The starting design is an antibody Fv set against a bacterial DUF433 domain-containing protein.

Target sequence: MTLHERIVRDPVICGGQPTFRGTRVLLRTVLGYLAHGERTETLLSDFPTLTEDDVRAAIAFAAASAAEDLPAPPPAPKDLKVA

Starting design: VH: QVQLVQSGAEVKKPGSSVKVSCKASGYDLTIQGMHWVRQAPGQGLEWIGYIFPLQGDTEYNQKFKDKATITADESTNTAYMELSSLRSEDTAVYYCARLSAGRMYWGQGTLVTVSS VL: DIQMTQSPSTLSASVGDRVTITCSASSSVKYLHWYQQKPGKAPKLLIYTASKLASGVPARFSGSGSGTEFTLTISSLQPDDFATYYCHQWDNYSQTFGQGTKVEVK

Predicted complex (target, then binder):
């Protein structure tokens, strides 16, 4: 199973939000743990249905999203003075 | 530094209800969730349930499914547990806690005494 | 529902003794933790994921086991170790504590 195949949407699971295949664990929950500085070992203990590959899948998903979804920088304000 | 501060002790009559609060500081209730555990006098620890707002989960030990209701107010970073239809065997210290590998935080406990 | 049974329920021991406490699960458990509790205090984590020592816990504490059988060992009991010990597990739907093992002086 590739890392991208580990993250799925099922309308009857968590309102169709991205979850790890075969679990009710949301992708955003794992990303939230990592953003809070939690170790992978703590995360896997707290969510025992997950594996290390699920955590890697979360990071891969975020990296792919960052490559596609980052907005263009906004234009400089028209009245900005540059010294 | 994490601090979990619970509401004060309660004395209740059988058949009534009680709501215990747990205000968290240095701790993000939305991301990290909250567990509730009780300990009757001279007895062991019993897990009641948890709420996990970011995950969208509220889960209960089957024993407490008709007894406890766990909620959270994310804006005040406060978790709540309400116990209904109190009986004398519900007399216990009730703890809010983060039950996590490598990190654990406990509130100071709230004694709920149910006496006829 | 996974049920956790600790053995023994009460253990009398002297300072210096090797103390062994077991925890049996009704079905296989992926992660098991051990806690110490003294009267009037909240529990303290000792061992997580069966065998890993929590921060600040003395090296005389150790854990082992997998599947359905787990052991907490205190290699040389100290006066500070007279307490009640709990095992704890988490599955997808519930957490379960063992009923506790009281280690008392004798």
């Amino acid at each position: 199973m590739t890392l991208h195949e580990r993250i799925v949407r099922d309308p009857v699971i968590c309102g169709g939000q991205p979850t790890f295949r075969g679990t009710r664990v949301l992708l955003r929950t794992v990303l939230g743990y990592l953003a809070h500085g939690e170790r992978t070992e703590t995360l896997l203990s707290d969510f025992p249905t997950l594996t290390e590959d699920d955590v890697r899948a979360a990071i891969a998903f975020a990296a792919a999203s960052a490559a596609e979804d980052l907005p263009a920088p906004p234009p400089a304000p028209k009245d900005l003075k540059v010294a | 530094q994490v601090q979990l501060v619970q509401s004060g002790a309660e004395v209740k009559k059988p058949g009534s209800s009680v709501k215990v609060s747990c205000k968290a500081s240095g701790y993000d209730l939305t991301i990290q969730g909250m567990h509730w555990v009780r300990q009757a006098p001279g007895q062991g620890l019993e897990w009641i349930g948890y709420i996990f707002p970011l995950q969208g989960d509220t889960e209960y030990n089957q024993k407490f499914k008709d007894k406890a209701t766990i909620t959270a107010d994310e804006s005040t970073n406060t978790a709540y547990m309400e116990l209904s239809s109190l009986r004398s065997e519900d007399t216990a210290v009730y703890y809010c806690a983060r039950l996590s590998a490598g990190r654990m935080y406990w509130g100071q406990g709230t004694l709920v005494t149910v006496s006829s | 529902d996974i049920q956790m049974t600790q053995s023994p329920s009460t253990l009398s021991a002297s300072v210096g003794d090797r103390v062994t406490i077991t925890c049996s699960a009704s079905s296989s458990v992926k992660y098991l933790h051990w806690y110490q509790q003294k009267p009037g205090k909240a529990p303290k984590l000792l061992i997580y994921t069966a065998s890993k020592l929590a921060s600040g816990v003395p090296a005389r504490f150790s854990g082992s086991g997998s599947g359905t059988e787990f052991t907490l060992t205190i290699s040389s009991l100290q006066p500070d170790d007279f307490a009640t010990y709990y095992c704890h597990q988490w599955d997808n739907y519930s957490q379960t504590f063992g009923q506790g093992t009281k280690v008392e002086v004798k």

Residues are numbered sequentially along each chain, with no antibody numbering scheme. All structures and changes in binding described here are computed predictions, untested by measurement.

The Fv lies across a surface of helices and loops. VH D28, I31 and Q32 gather around target H36, while CDR-H2 reaches target R24 to T29, Y33 and F47. CDR-H3 faces an acidic patch, where VH R98 pairs with target E38 and D46, and VH R103 with E38. VL covers the stretch from target E41 to T49.

## VH A101->L

The VH A101->L variant is predicted to bind about as well as the parent sequence. In CDR-H3, A101 hydrogen-bonds through its backbone to target T42 and D46. Leucine gives up those bonds and lies against target E41, T42 and S45, so the added packing may roughly offset the lost polar contacts. Alanine stays.

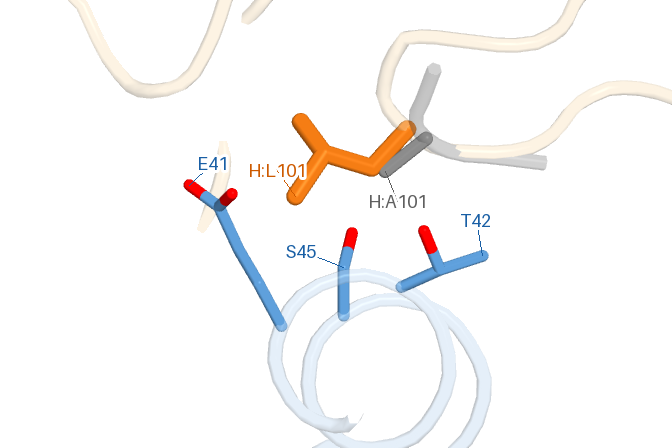
VH A101->L beside target E41, T42 and S45, with the old side chain gray, the new one orange and target residues blue. In every panel, a dashed line is a polar contact in that particular model; the discussion ignores those that don't recur across predictions.

## VH S100->N

For VH S100->N, the prediction is weakened binding. The hydroxyl of S100, in CDR-H3, hydrogen-bonds to target D46. Asparagine can also donate a hydrogen bond, but its longer amide may not fit the same space. The variant yields no reliable model of the complex, so this remains an inference, and serine is kept.

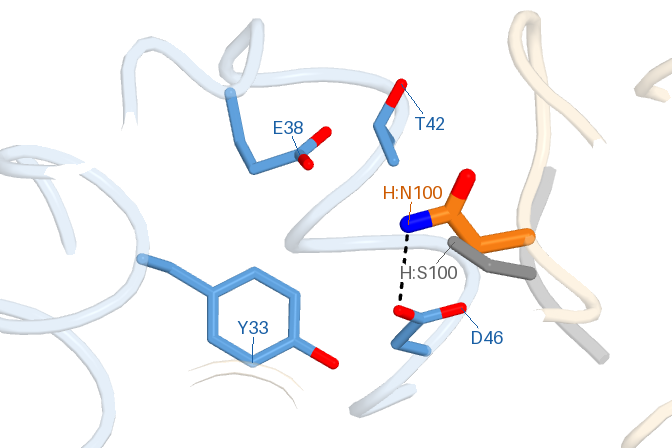
VH S100->N with target Y33, E38, T42 and D46.

## VL T49->S

With VL T49->S installed, the Fv is expected to be an equivalent binder. This CDR-L2 residue only grazes target S45, before and after the change. Serine keeps the hydroxyl and drops a methyl group that appears to contribute little here. The parent sequence is unchanged.

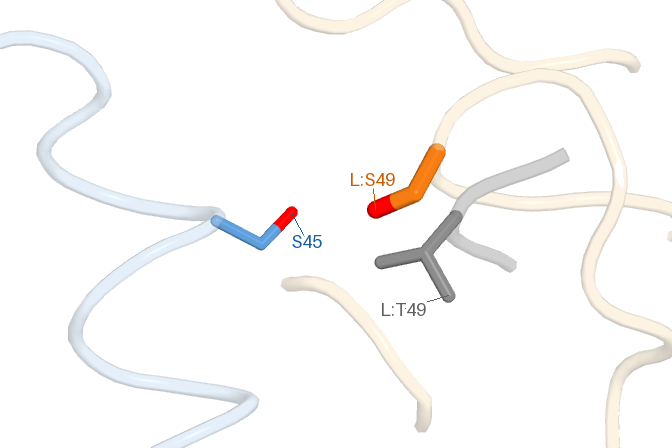
VL T49->S near target S45.

## VH L99->G

Predicted binding places VH L99->G below the parent sequence. L99 makes only glancing contact with target D46, and the glycine variant cannot be placed on the target with confidence. Leucine may instead support CDR-H3 between R98 and S100, both of which engage target D46, and glycine would leave that loop more flexible. The change is dropped.

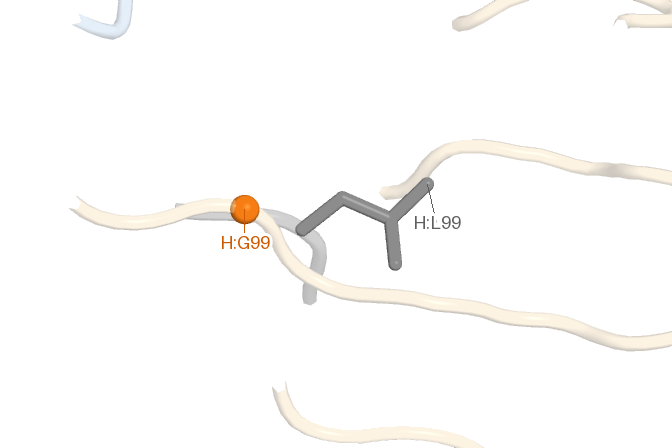
VH L99->G, with no target residue near enough to be drawn.

## VH L99->V

VH L99->V makes the Fv bind worse in the prediction, again without a dependable pose. Valine is hydrophobic, but it is shorter than leucine and branches next to the backbone. Target contacts explain neither result at this position, though together the results suggest that the loop needs leucine's size and shape. L99 remains.

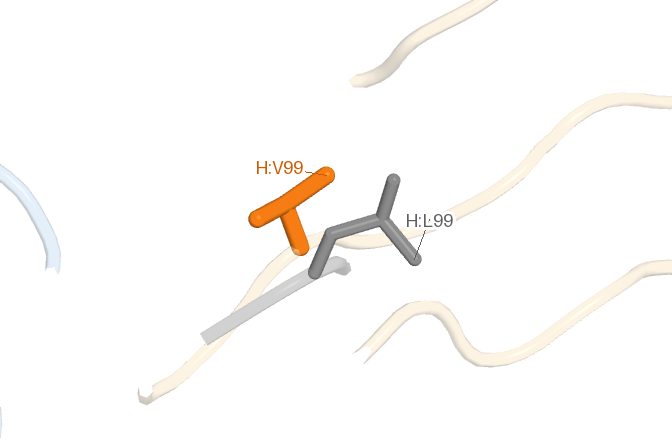
VH L99->V, where no target residue lies close enough to appear.

## VH L54->I

The VH L54->I variant has stronger predicted binding than the parent sequence. In CDR-H2, L54 rests against target R28 and hydrogen-bonds to it through the backbone. Isoleucine keeps both interactions and also touches target T29, suggesting that its branching suits this helix better.

Elsewhere, VH A101 and VL W90 lose their hydrogen bonds to target D46, and W90 loses contact with target P48. The change is favored despite these losses and enters the parent sequence.

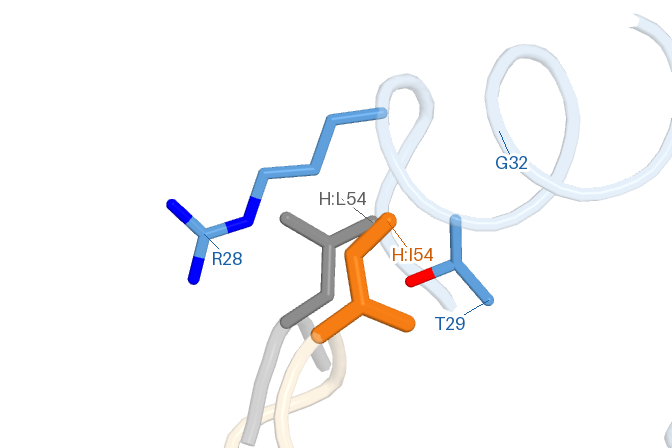
VH L54->I with target R28, T29 and G32.

## VH R98->K

For VH R98->K, computed binding falls. R98, at the base of CDR-H3, forms salt bridges with target E38 and D46, whereas lysine only brushes E38. The charge is the same, so the likely difference is arginine's longer reach and broad guanidinium group, which can span neighboring carboxylates. New packing of VH Q32 against target Y33 and E38 does not compensate, and arginine is retained.

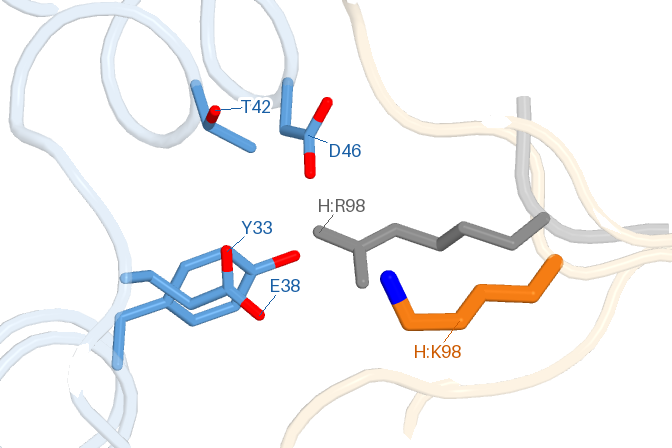
VH R98->K among target Y33, E38, T42 and D46.

## VH D28->F

With VH D28->F, the Fv is predicted to be a poorer binder. In the current parent sequence, this CDR-H1 aspartate both touches target H36 and hydrogen-bonds to it. Phenylalanine keeps only the packing. Nearby, VH I31 loses contact with target Y33, and VH Q32 loses a hydrogen bond to target E38.

VH A101 and VL W90 regain their bonds to target D46, and VL K30 packs against target P48, but the polar arrangement around CDR-H1 seems to matter more. D28 stays.

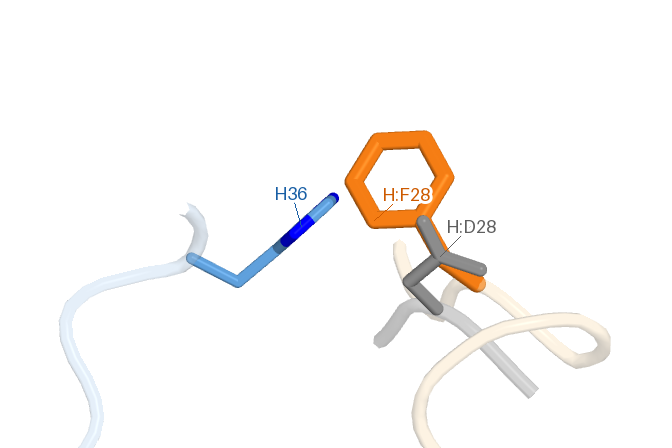
VH D28->F beside target H36.

## VH Q55->Y

The prediction puts VH Q55->Y far below the parent sequence. Q55, in CDR-H2, hydrogen-bonds to the backbone of target R24 and L26 and to target T29, while lying against V25 and L26. A slim amide that both donates and accepts hydrogen bonds is well matched to this exposed loop backbone. Tyrosine is probably too bulky and cannot reproduce the pattern, although no trustworthy pose emerges to show this. Glutamine is kept.

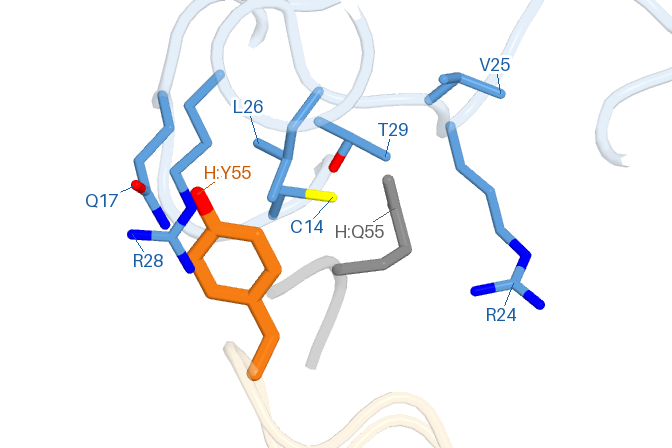
VH Q55->Y laid onto the parent sequence's pose, with target C14, Q17, R24, V25, L26, R28 and T29.

## VL T49->D

VL T49->D is expected to make the Fv bind less well. Threonine now sits at the edge of target E41, and aspartate forms a hydrogen bond to target S45. That bond comes with a negative charge near E41, and repulsion would explain why aspartate is disfavored where neutral serine is tolerated.

VH F52 gains contact with target T29 and VH A101 bonds to target D46, while VH I31 and Q32 lose their contacts with target Y33 and E38, respectively. The change is not carried forward.

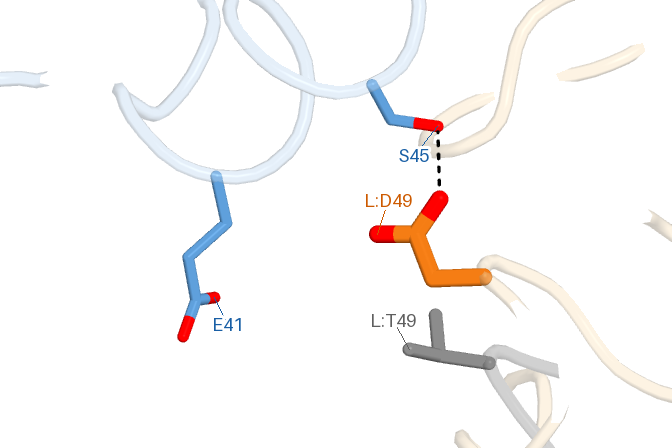
VL T49->D with target E41 and S45.

## VL W90->H

The VL W90->H variant is modelled as binding more strongly than the parent sequence. By this stage, W90 in CDR-L3 simply rests against target D46. The smaller histidine packs against target S45 and hydrogen-bonds to its backbone.

Further contacts appear around it: VH A101 meets target E41, VL T49 hydrogen-bonds to E41, and VL Y93 touches target F47. A smaller polar ring may let this whole side of the Fv settle more closely. H90 joins I54 in the parent sequence.

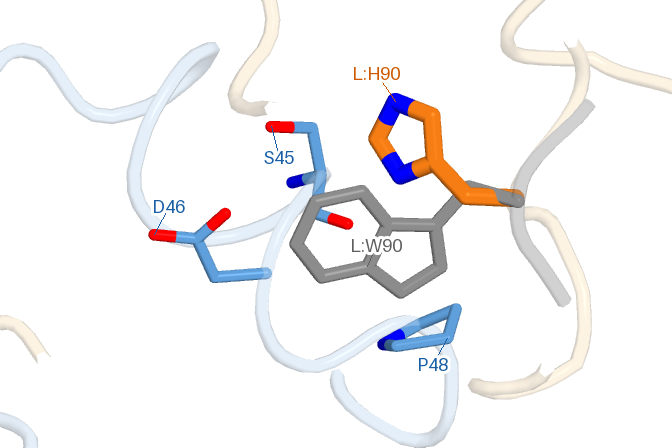
VL W90->H with target S45, D46 and P48.

## VL Y31->W

For VL Y31->W, the prediction is improved binding. In CDR-L1, Y31 lies against target L44 and S45. Tryptophan keeps these contacts and extends to target E41, on the same face of the helix. Its broader ring plausibly covers more of that surface, including the nonpolar stem of the glutamate. W31 is carried forward.

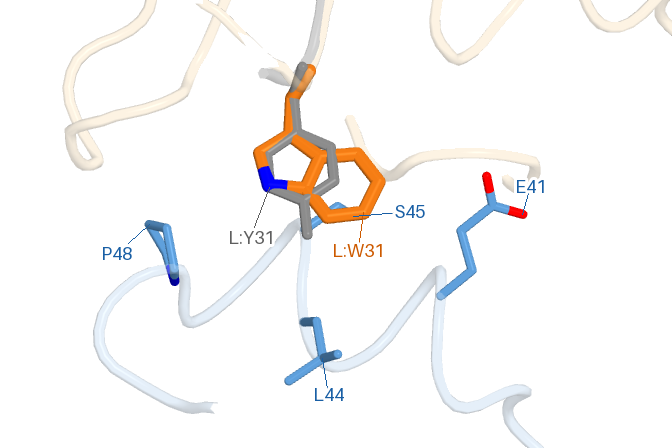
VL Y31->W with target E41, L44, S45 and P48.

## VH A101->L in the new background

With VH A101->L added to the updated parent sequence, the Fv is predicted to be a much poorer binder. A101 now packs against target E41 and makes backbone hydrogen bonds to target T42 and S45. Leucine touches the same residues but loses the bond to S45. VH R103 also loses contact with target T42, and VL W31 with target E41 and L44.

The same change is neutral in the starting design. A likely explanation is that leucine now competes with W31 for the helix surface, although the parent sequence has acquired three changes and none is tested separately with leucine. Alanine is retained.

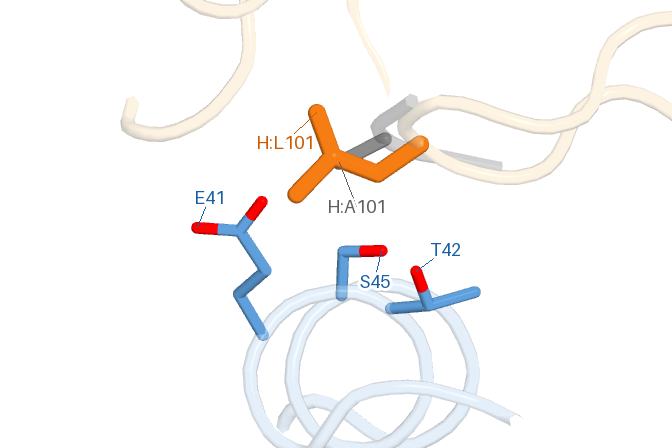
VH A101->L in the updated parent sequence, with target E41, T42 and S45.

## VL Y48->E

Computed binding places VL Y48->E far below the parent sequence. Y48 is a framework residue that packs against target E41, and glutamate makes no lasting contact with the target. The change removes an aromatic surface and probably introduces repulsion.

The effects reach CDR-H3, where VH R98 and S100 let go of target D46 and VH A101 leaves target E41. New contacts from VH Q32 and F52 to target Y33, and from the A101 backbone to D46, do not make up the loss. Tyrosine stays.

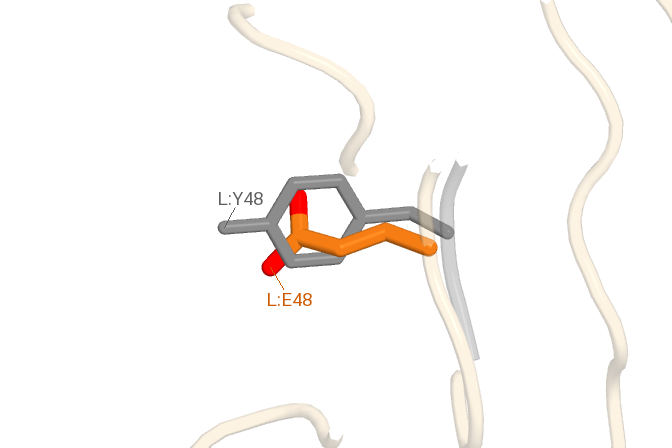
VL Y48->E with the parent Fv laid onto the variant's pose and no target residue close enough to be drawn.

## VL Y93->W

VL Y93->W makes the Fv bind far worse in the prediction. Y93, in CDR-L3, lies along target F47, P48 and T49 and hydrogen-bonds to that threonine. Tryptophan keeps only the contact with F47. It lacks the tyrosine hydroxyl, and its wider ring seems to follow this loop less well than it follows the helix beside VL position 31. Y93 is kept.

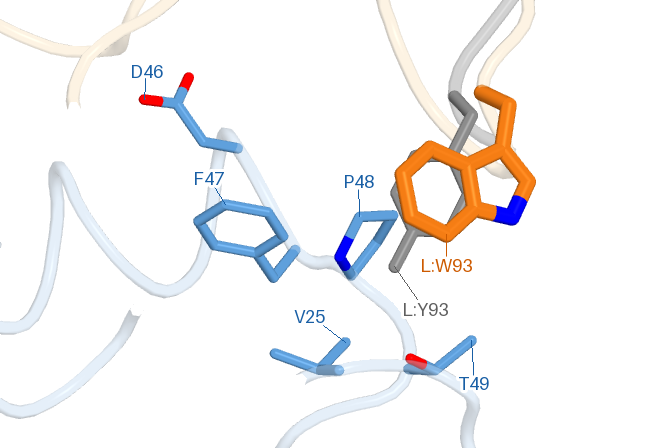
VL Y93->W with target V25, D46, F47, P48 and T49.

## VL D91->N

The VL D91->N variant has predicted binding on par with the parent sequence. Either residue at this CDR-L3 position only skims target P48, so the charge appears to matter little. VL Y93 loses its packing against target T49 without a clear overall cost. The change is not adopted.

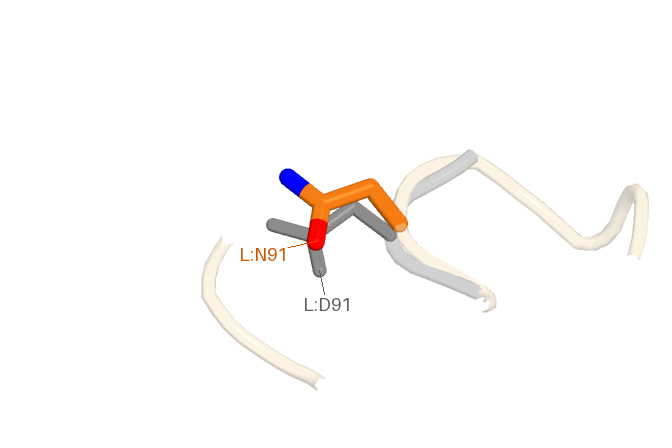
VL D91->N, with no target residue within drawing distance.

## What the target asks of a binder

The best design combines VH L54->I, VL W90->H and VL Y31->W. Its interface is modelled with confidence, and it is predicted to bind far better than the starting design.

Final design: VH: QVQLVQSGAEVKKPGSSVKVSCKASGYDLTIQGMHWVRQAPGQGLEWIGYIFPIQGDTEYNQKFKDKATITADESTNTAYMELSSLRSEDTAVYYCARLSAGRMYWGQGTLVTVSS VL: DIQMTQSPSTLSASVGDRVTITCSASSSVKWLHWYQQKPGKAPKLLIYTASKLASGVPARFSGSGSGTEFTLTISSLQPDDFATYYCHQHDNYSQTFGQGTKVEVK

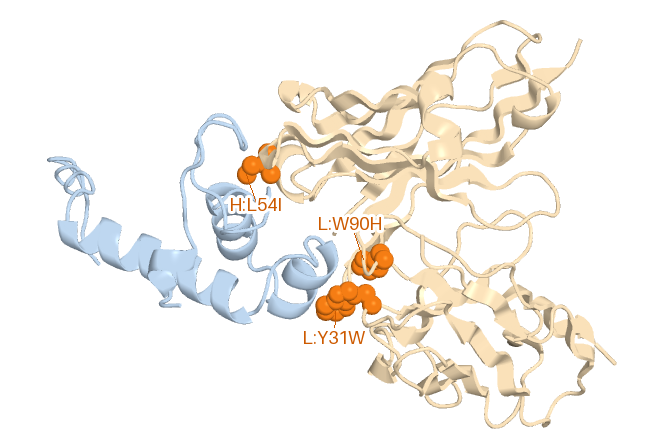
The final complex, with the target pale blue, the Fv pale orange and the side chains that differ from the start shown as orange spheres.

On the VH side, the predictions favor precisely fitting polar groups: R98 spanning target E38 and D46, S100 bonding to D46, Q55 meeting the backbone of target R24 and L26, and D28 bonding to target H36. They favor isoleucine at VH 54 against target R28 and T29, and leucine at VH 99, probably to support the loop.

On the VL side, they favor aromatic rings matched to the local surface: W31 and Y48 over the helix bearing target E41, the smaller H90 at target S45, and Y93 along target F47 to T49. With these in place, a small residue suits VH 101.

The predictions disfavor acidic side chains near target E41, large rings in place of VH D28 or Q55, and extra bulk at VH 100 or 101 or VL 93. Even the conservative replacement of VH R98 by lysine is expected to weaken binding.